# Substitutions in a minibinder against ferredoxin-type protein NapF

The target was the ferredoxin-type protein NapF from Pseudomonadota.

Target sequence: MADGGGFDPGRRRVLFGRRRAERPALRPPWARAHDFTDLCTRCGACEAACAETIIVKGDGGFPTVDFRRGECTFCGACADACPQPIFDRTTRAWTAAPAVGRGCLTRAGVICQTCRDICPENAFSFVLVPHAAPRPVLDATRCTGCGACVSACPGEAITMEVRHGA

Starting binder sequence: QSEEKIRKVRKLMIKELFNFMKFIKKNSKKMSKKEKEREMRKVHRKMKNLNKQVGGNLFYPLQSHLQIMKKFIQQQ

This is the structural model for those sequences.
Amino acid sequence: MADGGGFDPGRRRVLFGRRRAERPALRPPWARAHDFTDLCTRCGACEAACAETIIVKGDGGFPTVDFRRGECTFCGACADACPQPIFDRTTRAWTAAPAVGRGCLTRAGVICQTCRDICPENAFSFVLVPHAAPRPVLDATRCTGCGACVSACPGEAITMEVRHGA
Amino acid sequence: QSEEKIRKVRKLMIKELFNFMKFIKKNSKKMSKKEKEREMRKVHRKMKNLNKQVGGNLFYPLQSHLQIMKKFIQQQ
């Protein structure tokens, strides 16, 4: 554990606690949030079951979701494959929602509506702003958290962020 | 033209855009501006053909992708 804290992008892990920003791991859909690492045996069954291949090994070998690889289709295969009492399909699948960052091409005057076009729920609208092309605004009440907009964004500007209190 | 077919073709147009960006990024050091623009026109033509499959229903995405490709070349 020789990694130190710093500003180097390649050194994101901090051995001595939280620095700068804490990023909660994105777990598979319907996964229990607060006791996931206590229950998960890191068996890889959920990763193997995901037809969209968005479940990958994260920190500590625990499963995490990488929406740059694709979207969630809500098929439930990950939950069905897990032998532990981790998943609860009666709860909301995702507490994460897309956040549009500074890489959005509309900030550079490029007309782009890709996130709206790809969203099955039509959760993005576009508003006029000074000195830029119309910019995307999320209607979070329509968003399912599927992540389709992440891999489709040509500016790589959309991240899925876990919402507190959700 | 069904909404399902339009969405499927839209995904193919997005794939063509990403393939273009990867190609330019990989080869930028050995390509002139003219060569990059020729590749852009080739890809834009592919996207126009995709738009024909849905009766032109993706005209605005088509124009947006051209602008995105032009901007990407300038940044490379």

All structures and outcomes were computed rather than measured, each effect coming from a comparison of predicted interfaces.

## Trial 1: F18N

F18N ranked far lower than the starting design, which remained the reference. The phenylalanine, in binder helix 1, had rested against target A152, C153 and P154. With asparagine, the binder could not be placed reliably, suggesting that a small polar amide was a poor cover for this nonpolar patch.

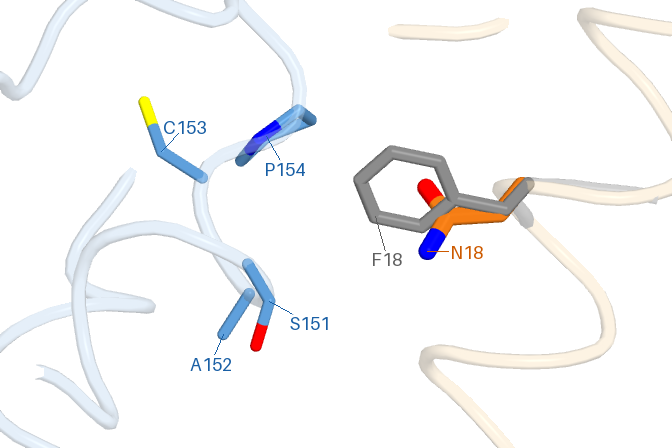
F18N laid onto the reference pose near target S151, A152, C153 and P154, with the old side chain gray, the new one orange and target residues blue. Throughout, dashed lines are the polar contacts of just the one model drawn; a bond that most other predictions lack is treated as absent in the text.

## Trial 2: I14V

Predicted affinity was essentially unchanged by I14V, which was not kept. The helix 1 isoleucine had packed against target T114, I118 and A152. Valine, one carbon smaller, made no consistent contact, and the binder adopted a different pose, so the tie did not show that valine could fill the same site.

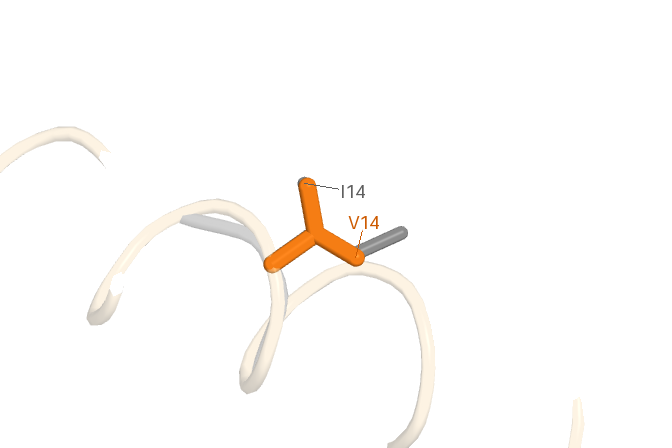
I14V, with the old binder laid onto the new pose and no target residue close enough to draw.

## Trial 3: M21R

M21R was computed to be unfavorable and was discarded. Like methionine, this helix 1 arginine lay against target P154, but it added hydrogen bonds to the backbone of C153 and P154 and a salt bridge to target E156. Although other contacts also formed, binder F18 lost its packing on target A152 and P154, which may have outweighed the polar gains.

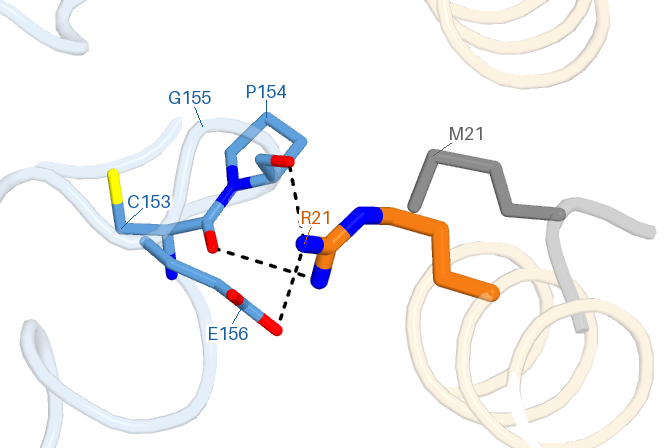
M21R beside target C153, P154, G155 and E156.

## Trial 4: K71G

K71G was predicted to destabilize the complex greatly, and the reference stood. The helix 3 lysine had leaned on target V110, whereas the variant had no dependable placement. Glycine removed that side chain and may also have loosened the helix.

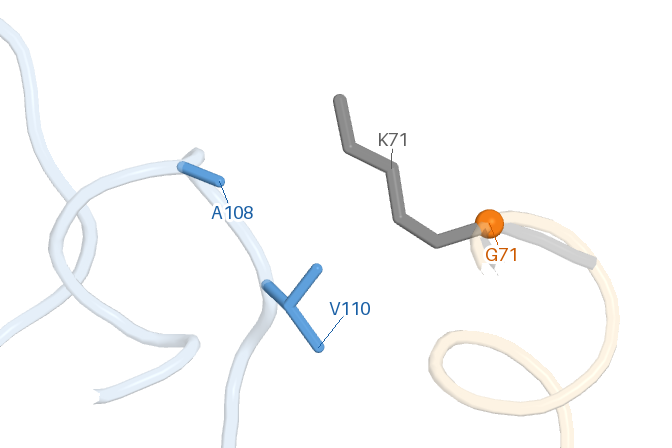
K71G laid onto the reference pose near target A108 and V110.

## Trial 5: E4R+F18L

E4R+F18L outperformed the starting design in silico and became the reference. Binder position 4, in helix 1, made no persistent target contact with either side chain. Binder L18 still covered target A152 and P154 but no longer touched C153, so an aromatic ring appeared dispensable. Elsewhere, binder Q67 lost its hydrogen bond to target I111, and binder I68 left target P154. These losses did not explain the gain, and neither substitution could be credited alone.

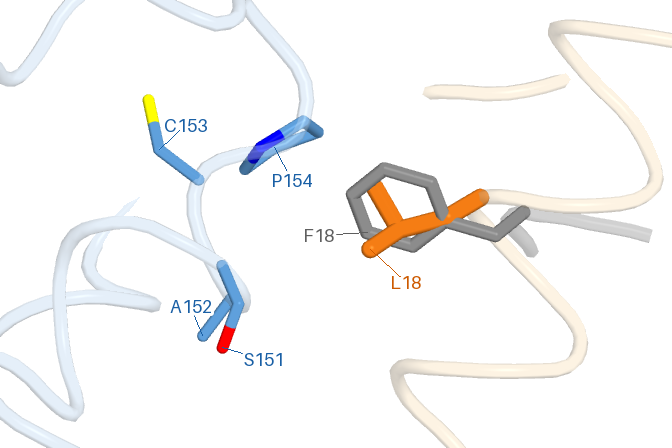
F18L beside target S151, A152, C153 and P154.

## Trial 6: R7S

Predicted affinity fell sharply with R7S, which was rejected. In the reference, this helix 1 arginine formed a salt bridge with target E71, hydrogen-bonded to the backbone of I118 and packed against P120. Serine was presumably too short to span these partners, and the variant's position was uncertain.

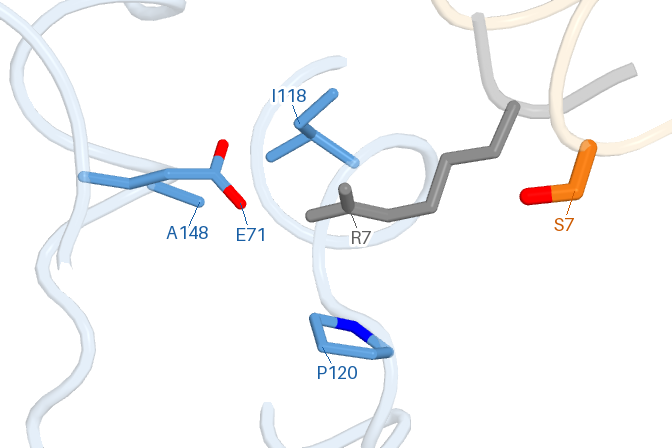
R7S with target E71, I118, P120 and A148.

## Trial 7: P61R

P61R ranked lower and was not carried forward. Proline, in helix 3, had only grazed target D117, whereas arginine formed a salt bridge with it and a hydrogen bond to target Q113. Other contacts appeared too, but binder R7, K11 and I14 lost contact with target P120, E71 and I118, respectively. The new interactions may have come at the expense of helix 1.

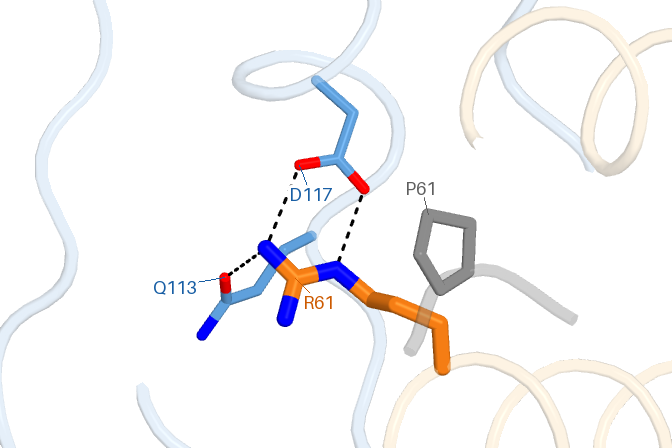
P61R beside target Q113 and D117.

## Trial 8: I14L

I14L underperformed in silico, so isoleucine stayed. Leucine met the same target residues, T114, I118 and A152, while binder K11 lost its packing on target I118 and binder Q67 regained its bond to target I111. Because the two side chains are isomers, the penalty probably reflected shape rather than hydrophobicity.

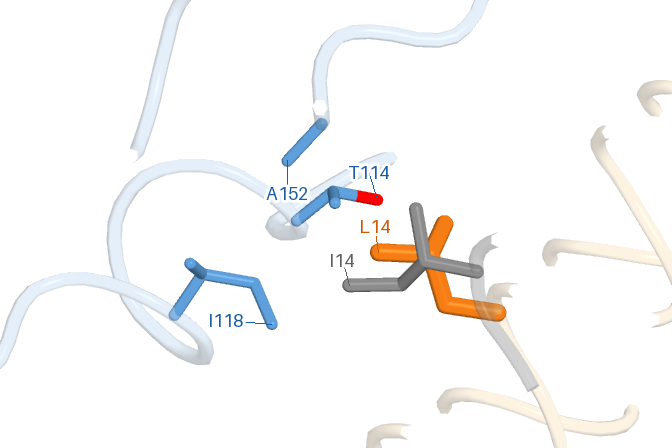
I14L against target T114, I118 and A152.

## Trial 9: E37M

E37M was computed to be strongly unfavorable and was dropped. The glutamate, in helix 2, had no lasting contact with the target, yet the variant could not be positioned with confidence. The contacts offered no explanation, though an effect on the binder's own fold was possible.

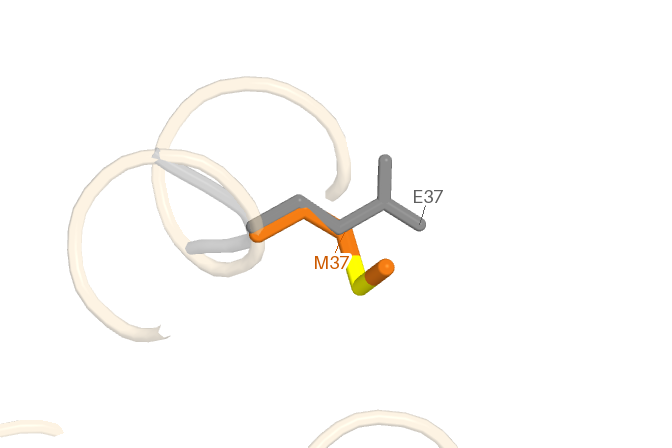
E37M laid onto the reference pose, with no target residue near enough to draw.

## Trial 10: R7P

R7P ranked far lower, leaving the reference unchanged. No reliable pose emerged. Proline could offer neither arginine's charge to target E71 nor a hydrogen bond to the backbone of target I118, and it may also have distorted helix 1.

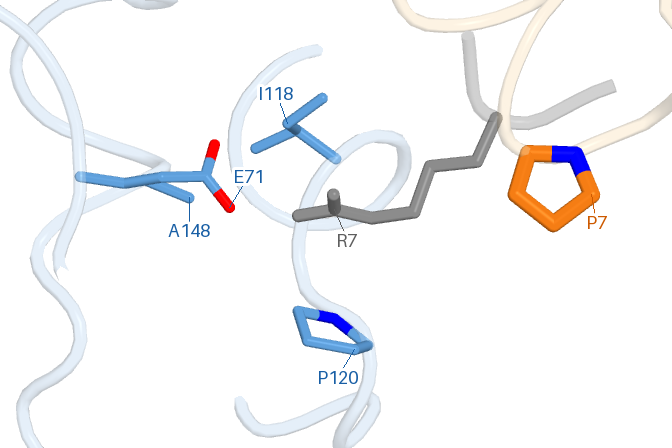
R7P with target E71, I118, P120 and A148.

## Trial 11: P61V

P61V was computed to be roughly neutral and was not adopted. Valine, like proline, merely brushed target D117. Binder Q67 and I68 recovered their contacts with target I111 and P154 without evident benefit. This peripheral site seemed to accept either compact nonpolar residue.

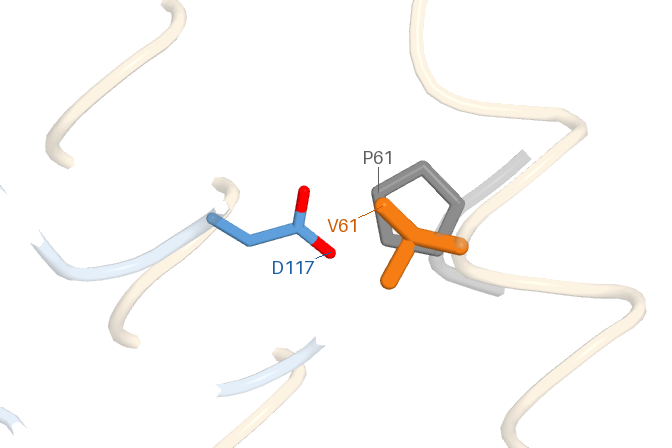
P61V near target D117.

## Trial 12: K11R

Predicted affinity rose with K11R, and the variant became the reference. Both side chains at this helix 1 position formed a salt bridge with target E71 and packed against I118. Binder I68 regained target P154, but that had brought no advantage with P61V. Arginine's longer reach and broad guanidinium group may simply have suited the same partners better.

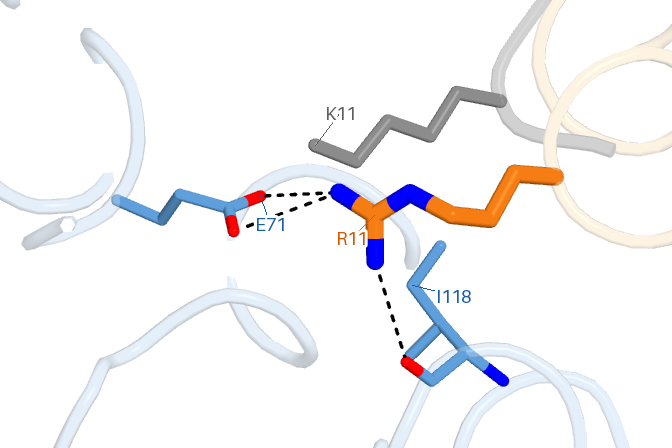
K11R beside target E71 and I118.

## Trial 13: K71Q

K71Q underperformed by a wide margin in silico and was discarded. Glutamine packed against target V110 just as lysine had, so the contacts did not account for the drop. Taken with K71G, the result suggested that lysine's charge or length mattered.

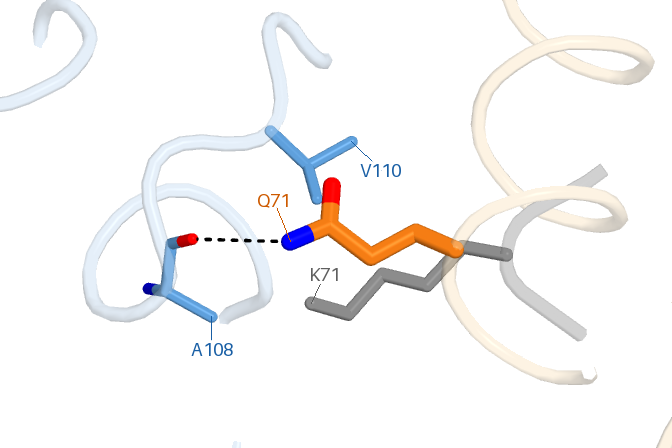
K71Q near target A108 and V110.

## Trial 14: S64M

S64M was predicted to destabilize the complex and was not kept. The helix 3 serine had hydrogen-bonded to the backbone of target I111. Methionine instead lay across target I111, C112 and Q113, and binder I68 lost target P154. Added packing alone apparently did not repay the loss of a polar interaction.

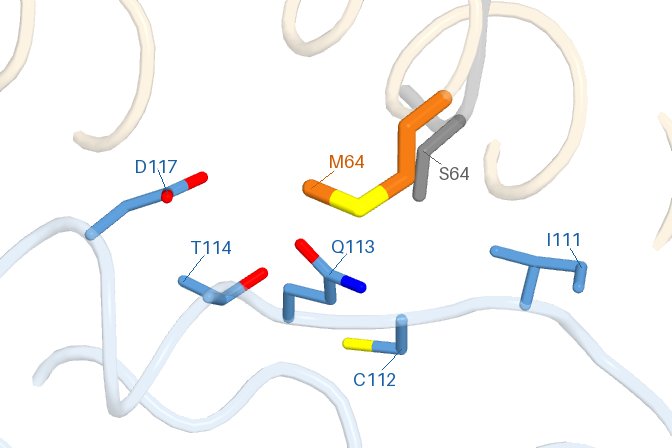
S64M with target I111, C112, Q113, T114 and D117.

## Trial 15: R10L+L18F

R10L+L18F ranked lower, and neither helix 1 substitution was retained. Binder L10 packed against target D117 and I118 but lacked arginine's hydrogen bond to the D117 backbone. Binder F18 spread across target S151 to P154, covering more than leucine had. Meanwhile, binder R7 gained polar contacts with target E71 and I118 that this reference lacked, and binder I14 lost target I118. The missing hydrogen bond was a plausible cost, but the two effects could not be separated.

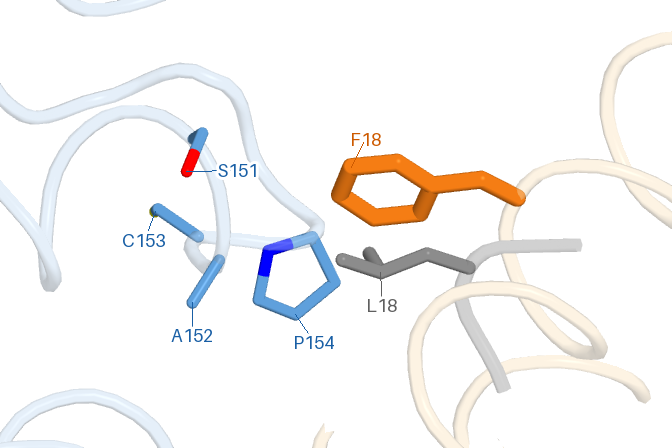
L18F beside target S151, A152, C153 and P154.

## Trial 16: R10K

R10K was computed to be favorable and entered the reference. Lysine preserved both the packing on target D117 and the hydrogen bond to its backbone. Binder R7, one turn away, recovered its salt bridge to target E71 and its bond to the I118 backbone. The slimmer cation may have let R7 settle without sacrificing the hold on D117.

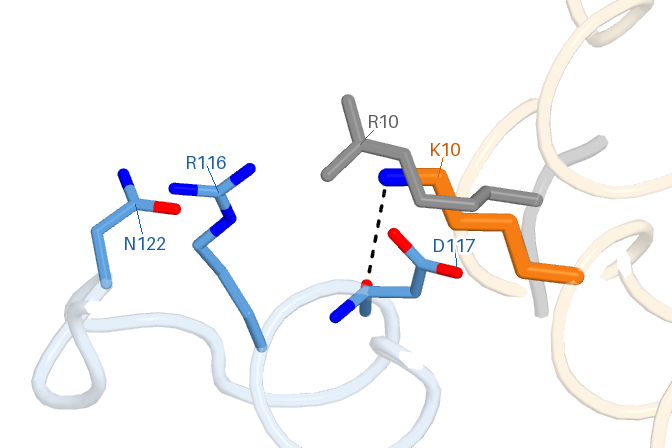
R10K with target R116, D117 and N122.

## Trial 17: S64R

S64R was predicted to stabilize the complex and was kept. Arginine gave up serine's hydrogen bond to target I111, packed along I111 and Q113, and formed a salt bridge with target D117, against which binder P61 now also rested. Since methionine had added packing here yet ranked lower, the charge pair was the likely advantage.

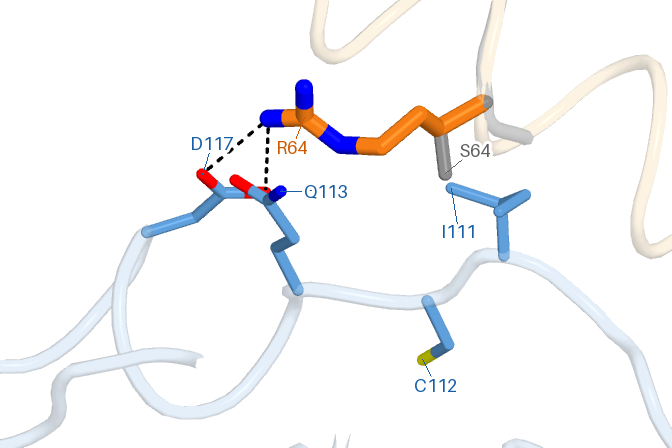
S64R beside target I111, C112, Q113 and D117.

## The final design

The best design carried E4R+R10K+R11 from K11R+F18L+S64R, with every other position as at the start. It ranked far higher than the starting design, and its interface was predicted with confidence.

Final binder sequence: QSERKIRKVKRLMIKELLNFMKFIKKNSKKMSKKEKEREMRKVHRKMKNLNKQVGGNLFYPLQRHLQIMKKFIQQQ

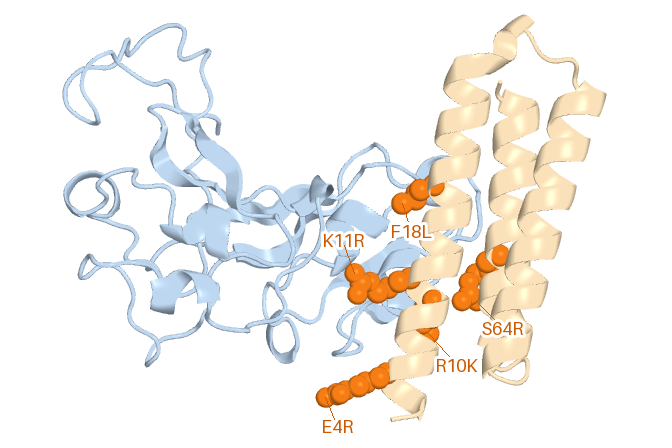
The whole final complex, with the target pale blue, the binder pale orange and side chains that differ from the start as orange spheres.

## What NapF wanted from a binder

The predictions favored long, positively charged side chains around target E71, D117 and I118. In the final model, binder R7 joined E71 to the I118 backbone, K10 bonded to the D117 backbone, R11 lay on I118, and R64 paired with the charge of D117. The choice of cation mattered, with lysine preferred at binder position 10 and arginine at 11.

They also favored nonpolar cover nearby. Binder I14 fitted against target T114, I118 and A152, binder L17, L18 and M21 gathered around target P154, and binder I68 covered target L105 and C112. Binder K71, on target V110, tolerated neither replacement tried.

The predictions argued against serine or proline at binder position 7, leucine at 14, a small polar residue at 18, methionine at 64, and methionine in place of E37, despite its lack of steady target contact. Extra salt bridges were no guarantee: arginine at binder position 21 or 61 formed one, yet each variant lost existing helix 1 contacts and ranked lower.